The target is a Cro/CI family transcriptional regulator from Acidithiobacillus.

Target sequence: MEPTPSLLLALQIAGSQRALAKLAGVSQPAVHKWVKGLSSPGLKASVQIERATNGAVRCSDLRPDIFGPPDTTPGTGPIKPSQLPLHRRNHDHE

Starting antibody Fv, with VH and VL each numbered sequentially: VH: EVQLVQSGAEVKKPGASVKVSCKASGYTFTDYDMYWVRQAPGQGLEWIGEIDPGDGEKNFNEKFKSRATLTVDTSTSTAYLELSSLRSEDTAVYYCARFGFEPYWGQGTLVTVSS VL: DIQMTQSPSSLSASVGDRVTITCKASQNIYSLPAWFQQKPGKAPKGLIRSANILLSGVPSRFSGSGSGTDFTLTISSLQPEDFATYYCQQLYLYPYTFGQGTKVEIK

Computed backbone of the complex, before any changes:
């Protein structure tokens, strides 16, 4: 099985499997299973990925069986530098 | 601003150990992994390993695992690399780097191993 | 270990030239290379993360592309301050290996 394009976008945004694991609140081996297509992000991890990517990767893109069918508009297209959380020191502003 | 300030140059004999420090400032030390890289004279970069200051988790290049020790002191926001059983091939500049969305590097520490 | 092979090992170019440096991974690293610039006696400086994401403060003449195994760093119009050695690094699997470097020199 291959990982979804949305998972691969999340991986690219995070910069490493370890970084994605931290953003999603899981272990790095769990992320490795996702990247190999052996499993999918769980409910909590999918929400955390959506939040950490500012909606560029949506939980419905990662788990349509849980969150409903993916939106066919933003979040699956090319990501621009301005859509990345490059300037954040933490997950939230303030 | 983020700064990583490393300890000064060291001259060591074969068989000795060296401990390089990397003091971090300008960010929450426990929020970011610290990794260590070295560069032998005239050569490229080699990744040694990383440590998570938040929980102490470490990952090593197997080449160094038996001789390298990575530690942190969260009270002083300082990371340490200790390399034991030194050989002349360990002569290099050793860098700490904070990994994340924006990588930051220390200034480097020259370790010279000679008889 | 994943090997990162850069081409060319060195090149000579003039100010204003378009410069292209390639990096090939020995296996799929998805979009997880980073690119660094290093000048003599200095620490490396980040340019590009995750194949094509330009880091803050890096001039727009730098760009990255590629996915899978084949990656490219491009400098669209070389400037005097761009004469340096460039490295790629993969961040997919431990150990996080670097390419051997590409030295960009004045012609």
């Amino acid at each position: 099985m291959e990982p979804t394009p949305s998972l691969l976008l999340a991986l690219q945004i995070a910069g490493s499997q370890r970084a994605l694991a931290k953003l999603a609140g899981v272990s790095q081996p769990a992320v490795h299973k996702w990247v190999k297509g052996l499993s999918s992000p769980g409910l909590k991890a999918s929400v955390q990925i959506e939040r950490a990517t500012n909606g560029a990767v949506r939980c419905s893109d990662l788990r349509p069986d849980i969150f409903g069918p993916p939106d066919t508009t933003p979040g699956t297209g090319p990501i621009k530098p301005s859509q990345l959380p490059l300037h954040r020191r933490n997950h939230d502003h303030e | 601003e983020v700064q990583l300030v490393q300890s000064g140059a060291e001259v060591k004999k074969p068989g000795a150990s060296v401990k390089v420090s990397c003091k971090a400032s300008g960010y929450t030390f426990t929020d970011y992994d610290m990794y260590w890289v070295r560069q032998a004279p005239g050569q490229g970069l080699e990744w040694i390993g990383e440590i998570d200051p938040g929980d102490g988790e470490k990952n090593f290049n197997e080449k160094f695992k038996s001789r390298a020790t990575l530690t942190v002191d969260t009270s002083t926001s300082t990371a340490y690399l200790e390399l034991s059983s030194l050989r002349s091939e360990d002569t290099a500049v050793y860098y700490c780097a904070r990994f994340g969305f924006e990588p930051y590097w220390g200034q480097g520490t020259l370790v010279t191993v000679s008889s | 270990d994943i090997q990162m092979t850069q081409s060319p090992s060195s090149l000579s170019a003039s100010v204003g030239d378009r410069v292209t440096i390639t990096c090939k991974a020995s296996q799929n690293i998805y979009s997880l290379p980073a690119w660094f610039q290093q000048k003599p006696g200095k620490a490396p400086k980040g340019l590009i993360r995750s194949a094509n994401i330009l880091l803050s403060g890096v001039p727009s003449r730098f760009s990255g592309s590629g996915s899978g195994t084949d990656f490219t760093l491009t400098i669209s119009s070389l400037q005097p301050e761009d004469f340096a050695t460039y490295y790629c690094q993969q961040l997919y699997l431990y150990p996080y290996t670097f390419g051997q470097g590409t030295k960009v020199e004045i012609k």

All structures and effects on binding described here were predicted by a model, not measured in a laboratory.

## Design 1: VH 59

VH asparagine 59, in CDR-H2, was swapped to tryptophan. The asparagine had only grazed target Arg18. By the model, this design was more likely to bind than the start, and it became the best design so far. Trp59 lay against Arg18, which lost its close contact with VH Asp33 and its salt bridges to VH Glu50 and Glu57. An aromatic face suits arginine's positive charge, which may have offset those losses.

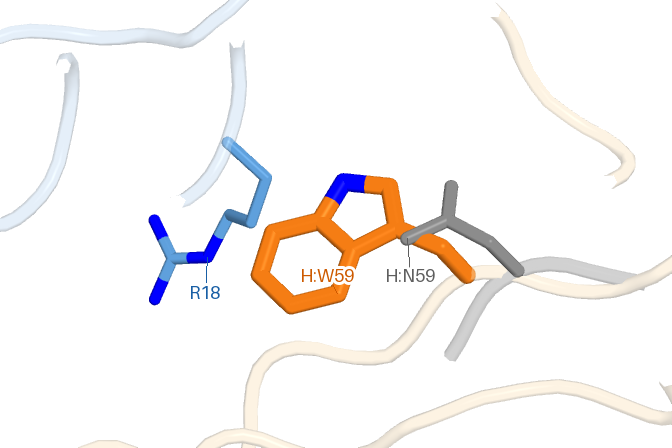
VH asparagine 59 (gray) to tryptophan (orange), beside target Arg18 (blue). Here and below, any dashes link polar atoms that lie close in one sampled model; some don't hold up in repeat predictions, and the text doesn't count them.

## Design 2: VH 32 and VL 30

Two swaps came together: VH tyrosine 32 to phenylalanine in CDR-H1, and VL tyrosine 30 to glutamine in CDR-L1. The first tyrosine had brushed target Lys22, and the second had rested against target Leu8 and Val35. The model found binding less likely, and both swaps were dropped. Phe32 still brushed Lys22, while Gln30 met target Leu11 instead. A polar amide may cover this hydrophobic patch poorly, though neither swap was tested alone.

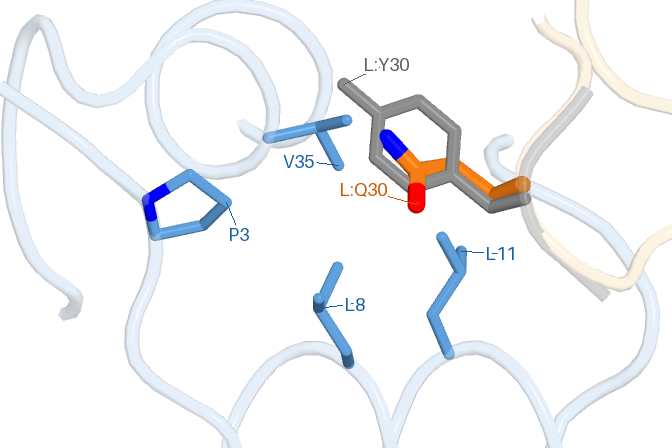
VL tyrosine 30 to glutamine, with target Leu8, Leu11 and Val35.

## Design 3: VH 32 and VL 31

VH tyrosine 32, at the edge of target Lys22, went to lysine, and VL serine 31, against target Gln12, went to alanine. The pair was predicted more likely to bind and was carried forward. Both new residues made the same contacts as the old ones, so the contacts did not explain the gain, and neither swap could take the credit.

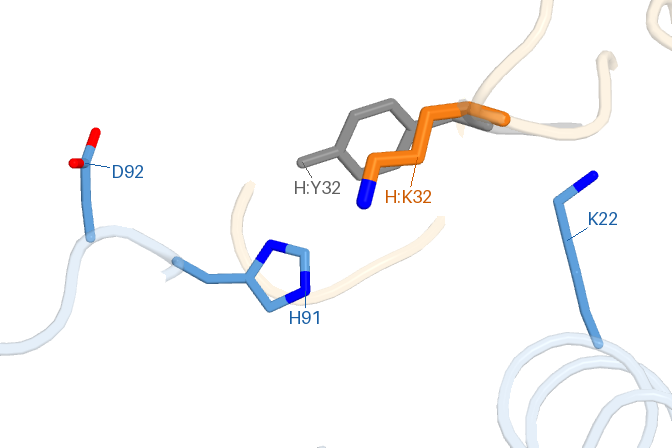
VH tyrosine 32 to lysine, with target Lys22, His91 and Asp92.

## Design 4: VH 59 and VL 94

VH tryptophan 59 returned to asparagine, and VL tyrosine 94, in CDR-L3, went to proline. Both had touched target Arg18, the tyrosine only faintly. Binding became far less likely, by the model, which could not place the antibody reliably. Proline restricts the backbone and might have distorted its loop, but this pair alone could not show that.

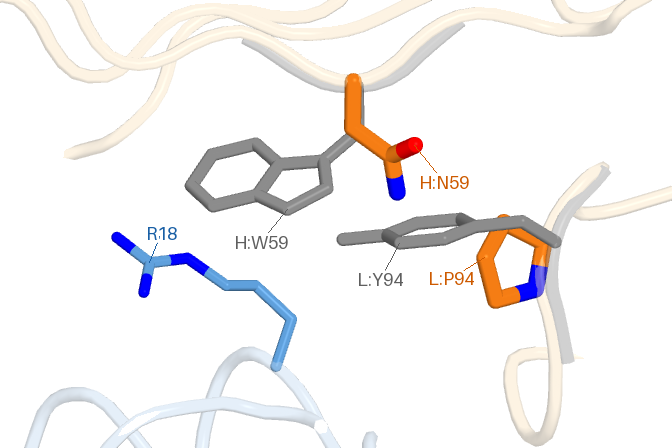
VH tryptophan 59 to asparagine and VL tyrosine 94 to proline, overlaid on the earlier pose near target Arg18.

## Design 5: VL 30

VL tyrosine 30, which lay against target Leu8 and Val35, was swapped to phenylalanine. The predicted chance of binding was about the same, so tyrosine stayed. Phe30 kept both contacts, and in a shifted pose VH Asp31 gained a backbone hydrogen bond with target Lys22. The ring, rather than its hydroxyl, seemed to be what this patch used.

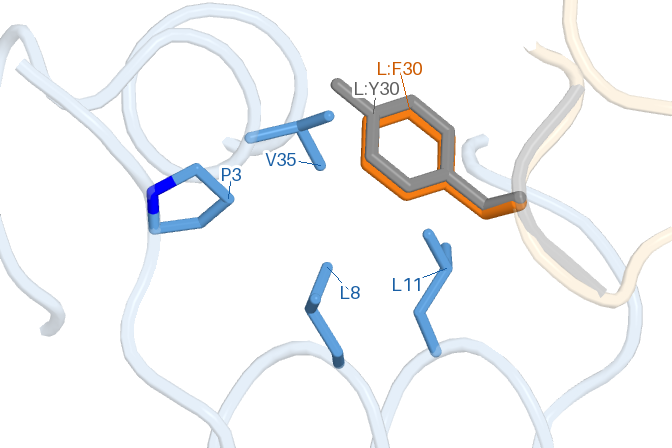
VL tyrosine 30 to phenylalanine, with target Leu8, Leu11 and Val35.

## Design 6: VL 92

In CDR-L3, VL tyrosine 92 was swapped to lysine. It had pressed against target Gln17 and Val35 and made a backbone hydrogen bond with Gln17. The model judged this design far less likely to bind. No dependable pose emerged, perhaps because a flexible, charged chain could not replace a flat ring beside valine.

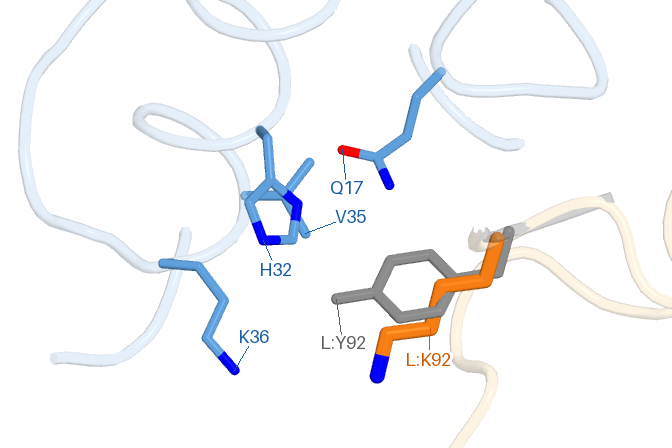
VL tyrosine 92 to lysine, overlaid on the earlier pose near target Gln17 and Val35.

## Design 7: VH 59

VH tryptophan 59, lying against target Arg18, went back to asparagine on its own. By the model, binding was about as likely as before, and tryptophan was retained. The pose shifted, and Arg18 regained its earlier contacts with VH Asp33, Glu50 and Glu57. The two ways of holding the arginine now appeared comparable, which implicated the proline, alone or in combination, in design 4.

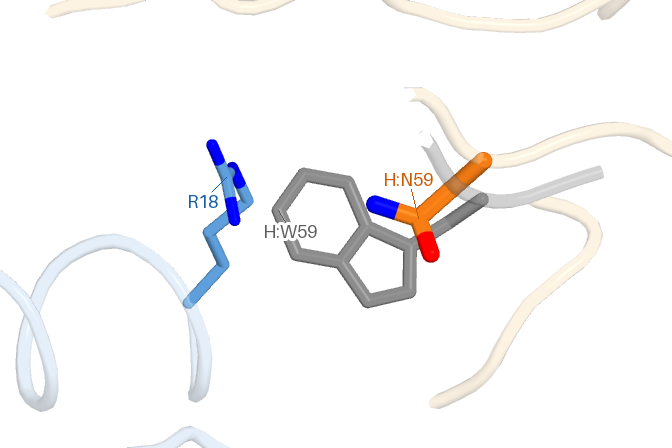
VH tryptophan 59 to asparagine, beside target Arg18.

## Design 8: VL 32 and VL 91

VL leucine 32 went to alanine and VL leucine 91 to tryptophan. The first had covered target Leu11, Gly15 and Ser16, and the second had also met Ser16. The result was far less likely to bind, according to the model, and had no trustworthy pose. Alanine may have left a hollow, or tryptophan may have crowded the target's loop.

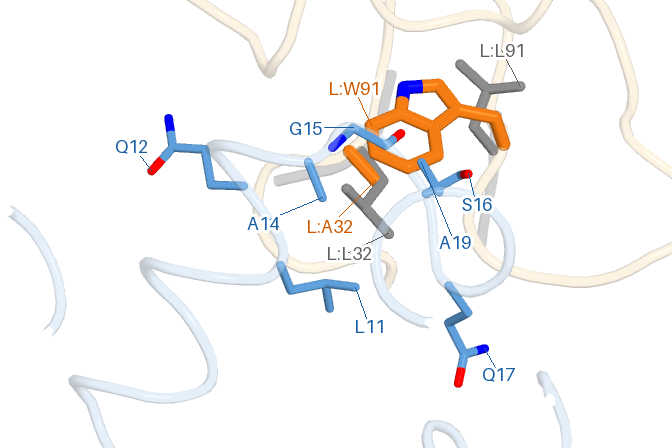
VL leucine 32 to alanine and leucine 91 to tryptophan, overlaid on the earlier pose near target Leu11, Gly15 and Ser16.

## Design 9: VH 52

VH aspartate 52, which formed salt bridges from CDR-H2 to target Arg18 and Lys22, was lengthened to glutamate. The model made binding far less likely. Glu52 kept both bridges, so the contacts left the drop unexplained.

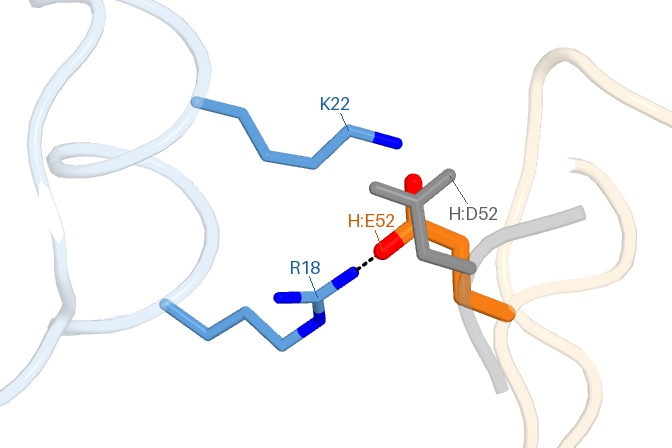
VH aspartate 52 to glutamate, with target Arg18 and Lys22.

## Design 10: VL 92

VL tyrosine 92, the ring against target Gln17 and Val35, was swapped to histidine. This design was predicted far less likely to bind, and its placement was uncertain. Histidine is aromatic, but was probably too small or polar here.

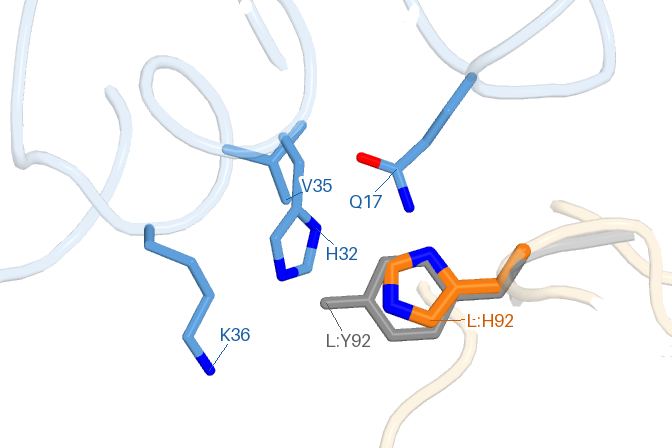
VL tyrosine 92 to histidine, overlaid on the earlier pose near target Gln17 and Val35.

## Design 11: VH 31 and VL 50

VH aspartate 31 went to asparagine, and VL serine 50, in CDR-L2, to alanine. The aspartate had skimmed target Lys22, while the serine had nestled against target Gln12, hydrogen bonding through both backbone and side chain. In the model, binding was far less likely. Asn31 still skimmed Lys22 and VH Phe101 reached target Ile13, but Ala50 lacked the hydroxyl that had bonded to Gln12's backbone. That loss was a plausible cause, though not isolated.

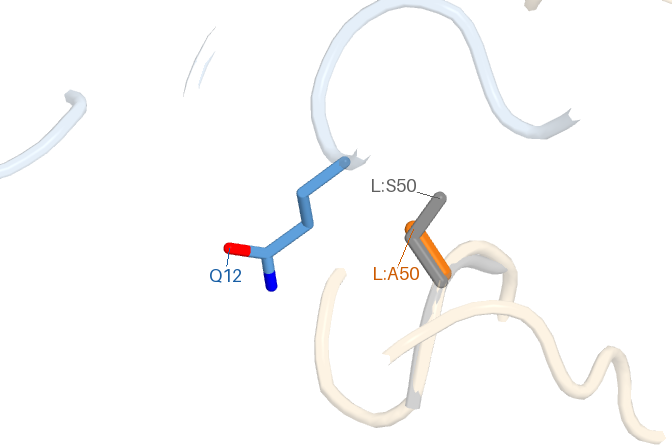
VL serine 50 to alanine, beside target Gln12.

## Design 12: VL 92

VL tyrosine 92, still against target Gln17 and Val35, was swapped to phenylalanine. The model found this more likely to bind than design 3, making it the best design so far. Phe92 kept the tyrosine's contacts, and the pose shifted to bring VH Phe101 onto target Pro85 and VL Ile53 onto target Ile79. Taken with lysine and histidine, this suggested a preference for a large, nonpolar ring.

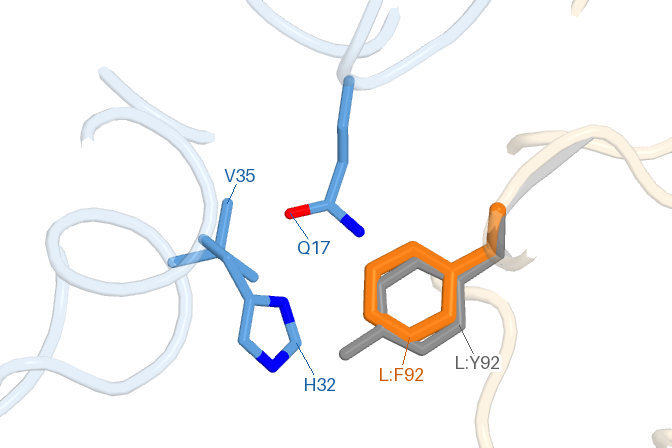
VL tyrosine 92 to phenylalanine, with target Gln17, His32 and Val35.

## Design 13: VH 52

On this new background, VH aspartate 52, bridging target Arg18 and Lys22, again went to glutamate. Binding was less likely, by the model. Glu52 bridged only Arg18, and the contacts with target Pro85 and Ile79 disappeared. Since glutamate had also fared badly with both bridges intact, its extra length may simply fit poorly.

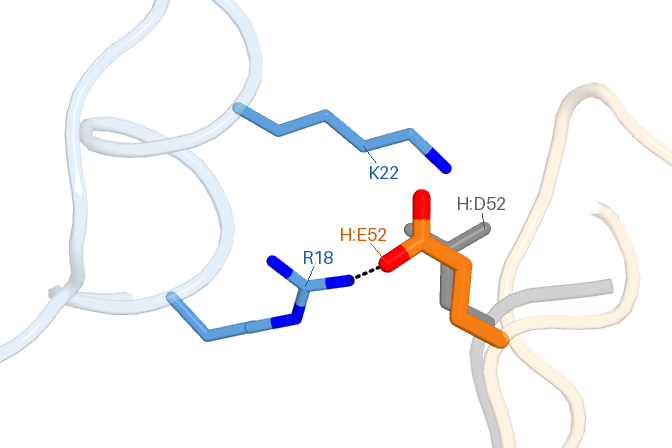
VH aspartate 52 to glutamate, with target Arg18 and Lys22.

## Design 14: VH 31 and VL 93

VH aspartate 31, which made a backbone hydrogen bond with target Lys22, went to tyrosine. VL leucine 93, lightly touching target Gln17 and His32, went to glycine. The pair was computed to be far less likely to bind. Tyr31 kept the bond, Gly93 had no lasting contact, and target Pro85 and Ile79 were released. Glycine may have loosened CDR-L3, although either swap could have been responsible.

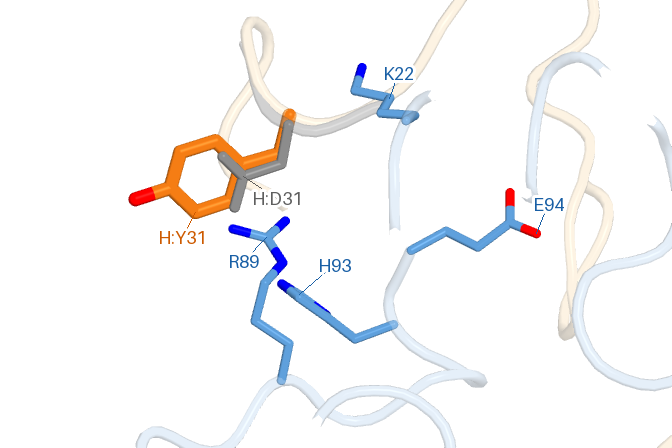
VH aspartate 31 to tyrosine, with target Lys22, Arg89, His93 and Glu94.

## Design 15: VL 93

VL leucine 93, at the fringe of target Gln17 and His32, was swapped to aspartate. This left the antibody far less likely to bind, by the model. Asp93 only grazed target Gln28. Such faint contacts explained little, but a charge beside VL Phe92 may have been unfavorable.

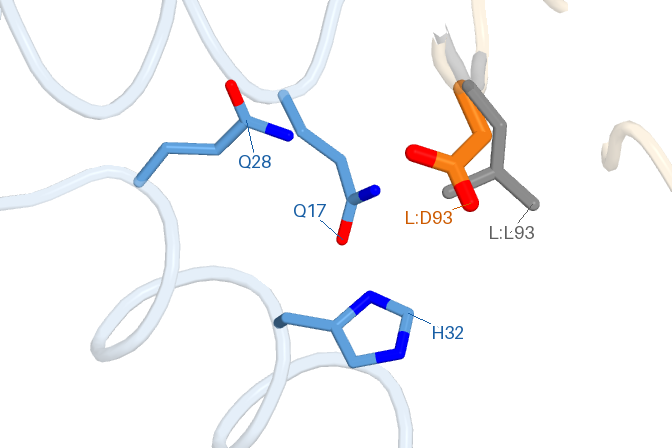
VL leucine 93 to aspartate, with target Gln17, Gln28 and His32.

## Design 16: VH 98 and VL 93

VH arginine 98, which brushed target His87 from CDR-H3, went to asparagine, and VL leucine 93, near target Gln17 and His32, went to glutamate. The model again found binding far less likely. Asn98 made no stable contact, and Glu93 just reached His32. This fitted a preference for leucine at VL 93, though losing the arginine could also have mattered.

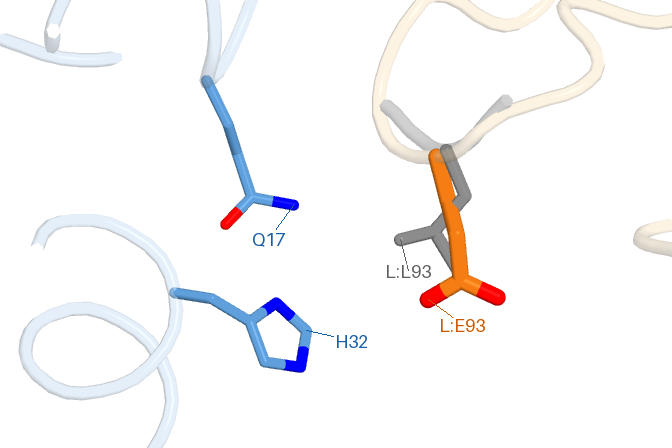
VL leucine 93 to glutamate, with target Gln17 and His32.

## Design 17: VH 33

In CDR-H1, VH aspartate 33, salt-bridged to target Arg18 and Lys22, was swapped to tyrosine. Binding was predicted to be far less likely. Tyr33 leaned on both residues and VL Tyr94 gained a hydrogen bond to Arg18, but VH Asp52 lost its bridge to that arginine. Neutral contacts apparently could not replace the charge pairing.

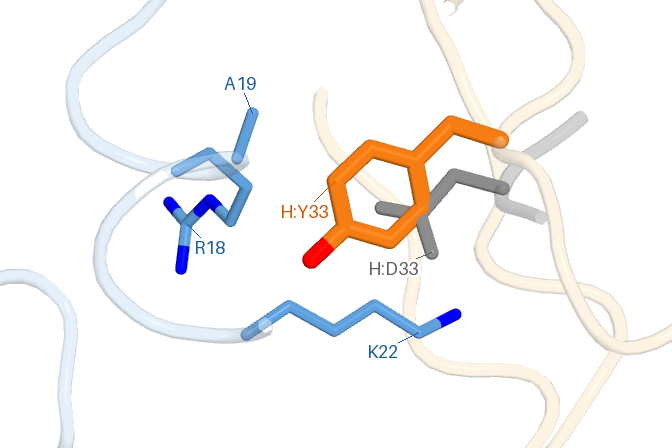
VH aspartate 33 to tyrosine, with target Arg18, Ala19 and Lys22.

## Design 18: VH 101

VH phenylalanine 101, in CDR-H3 against target Ala14 and Pro85, went to methionine. The modelled likelihood of binding hardly changed, and phenylalanine stayed. Met101 merely brushed target Ile13, and VL Ile53 left target Ile79, suggesting that the lost contacts were dispensable.

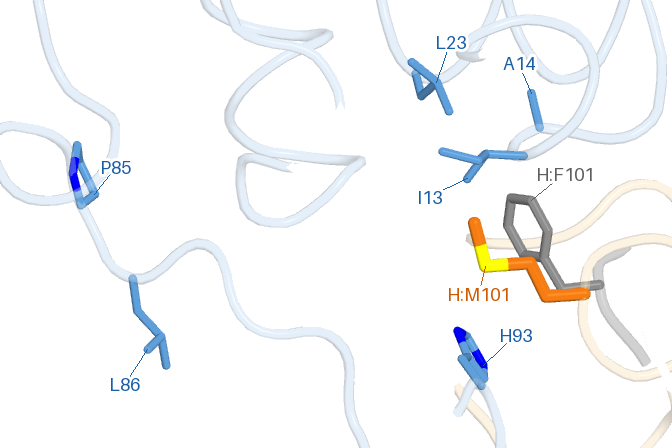
VH phenylalanine 101 to methionine, with target Ile13, Ala14 and Pro85.

## The final design

Design 12 was the best overall and, by the model, far more likely to bind than the start. It carried VH tyrosine 32 to lysine, VH asparagine 59 to tryptophan, VL serine 31 to alanine and VL tyrosine 92 to phenylalanine.

Final sequence: VH: EVQLVQSGAEVKKPGASVKVSCKASGYTFTDKDMYWVRQAPGQGLEWIGEIDPGDGEKWFNEKFKSRATLTVDTSTSTAYLELSSLRSEDTAVYYCARFGFEPYWGQGTLVTVSS VL: DIQMTQSPSSLSASVGDRVTITCKASQNIYALPAWFQQKPGKAPKGLIRSANILLSGVPSRFSGSGSGTDFTLTISSLQPEDFATYYCQQLFLYPYTFGQGTKVEIK

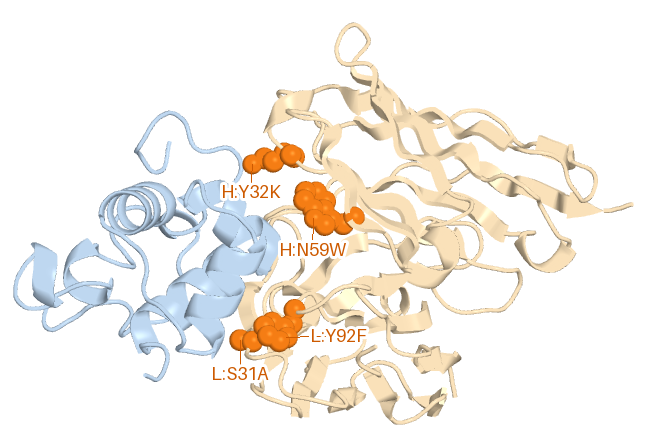
The final complex, with the target pale blue, the antibody pale orange and the changed side chains as orange spheres.

The predictions favored short acidic side chains at VH 33 and 52, facing target Arg18 and Lys22, with tryptophan or asparagine workable at VH 59. On the light chain, they favored phenylalanine at VL 92 against target Gln17 and Val35, and an aromatic ring at VL 30 over target Leu8 and Val35. Paired swaps suggested, less firmly, keeping the leucines at VL 32 and 91 around target Ser16, and serine at VL 50 beside target Gln12. VH 101 tolerated methionine.

The swaps to avoid, by the model, were tyrosine at VH 33, glutamate at VH 52, lysine or histidine at VL 92, and probably proline at VL 94. Every design that replaced VL Leu93 was also predicted far less likely to bind, so light contact did not mean that a position was free to change.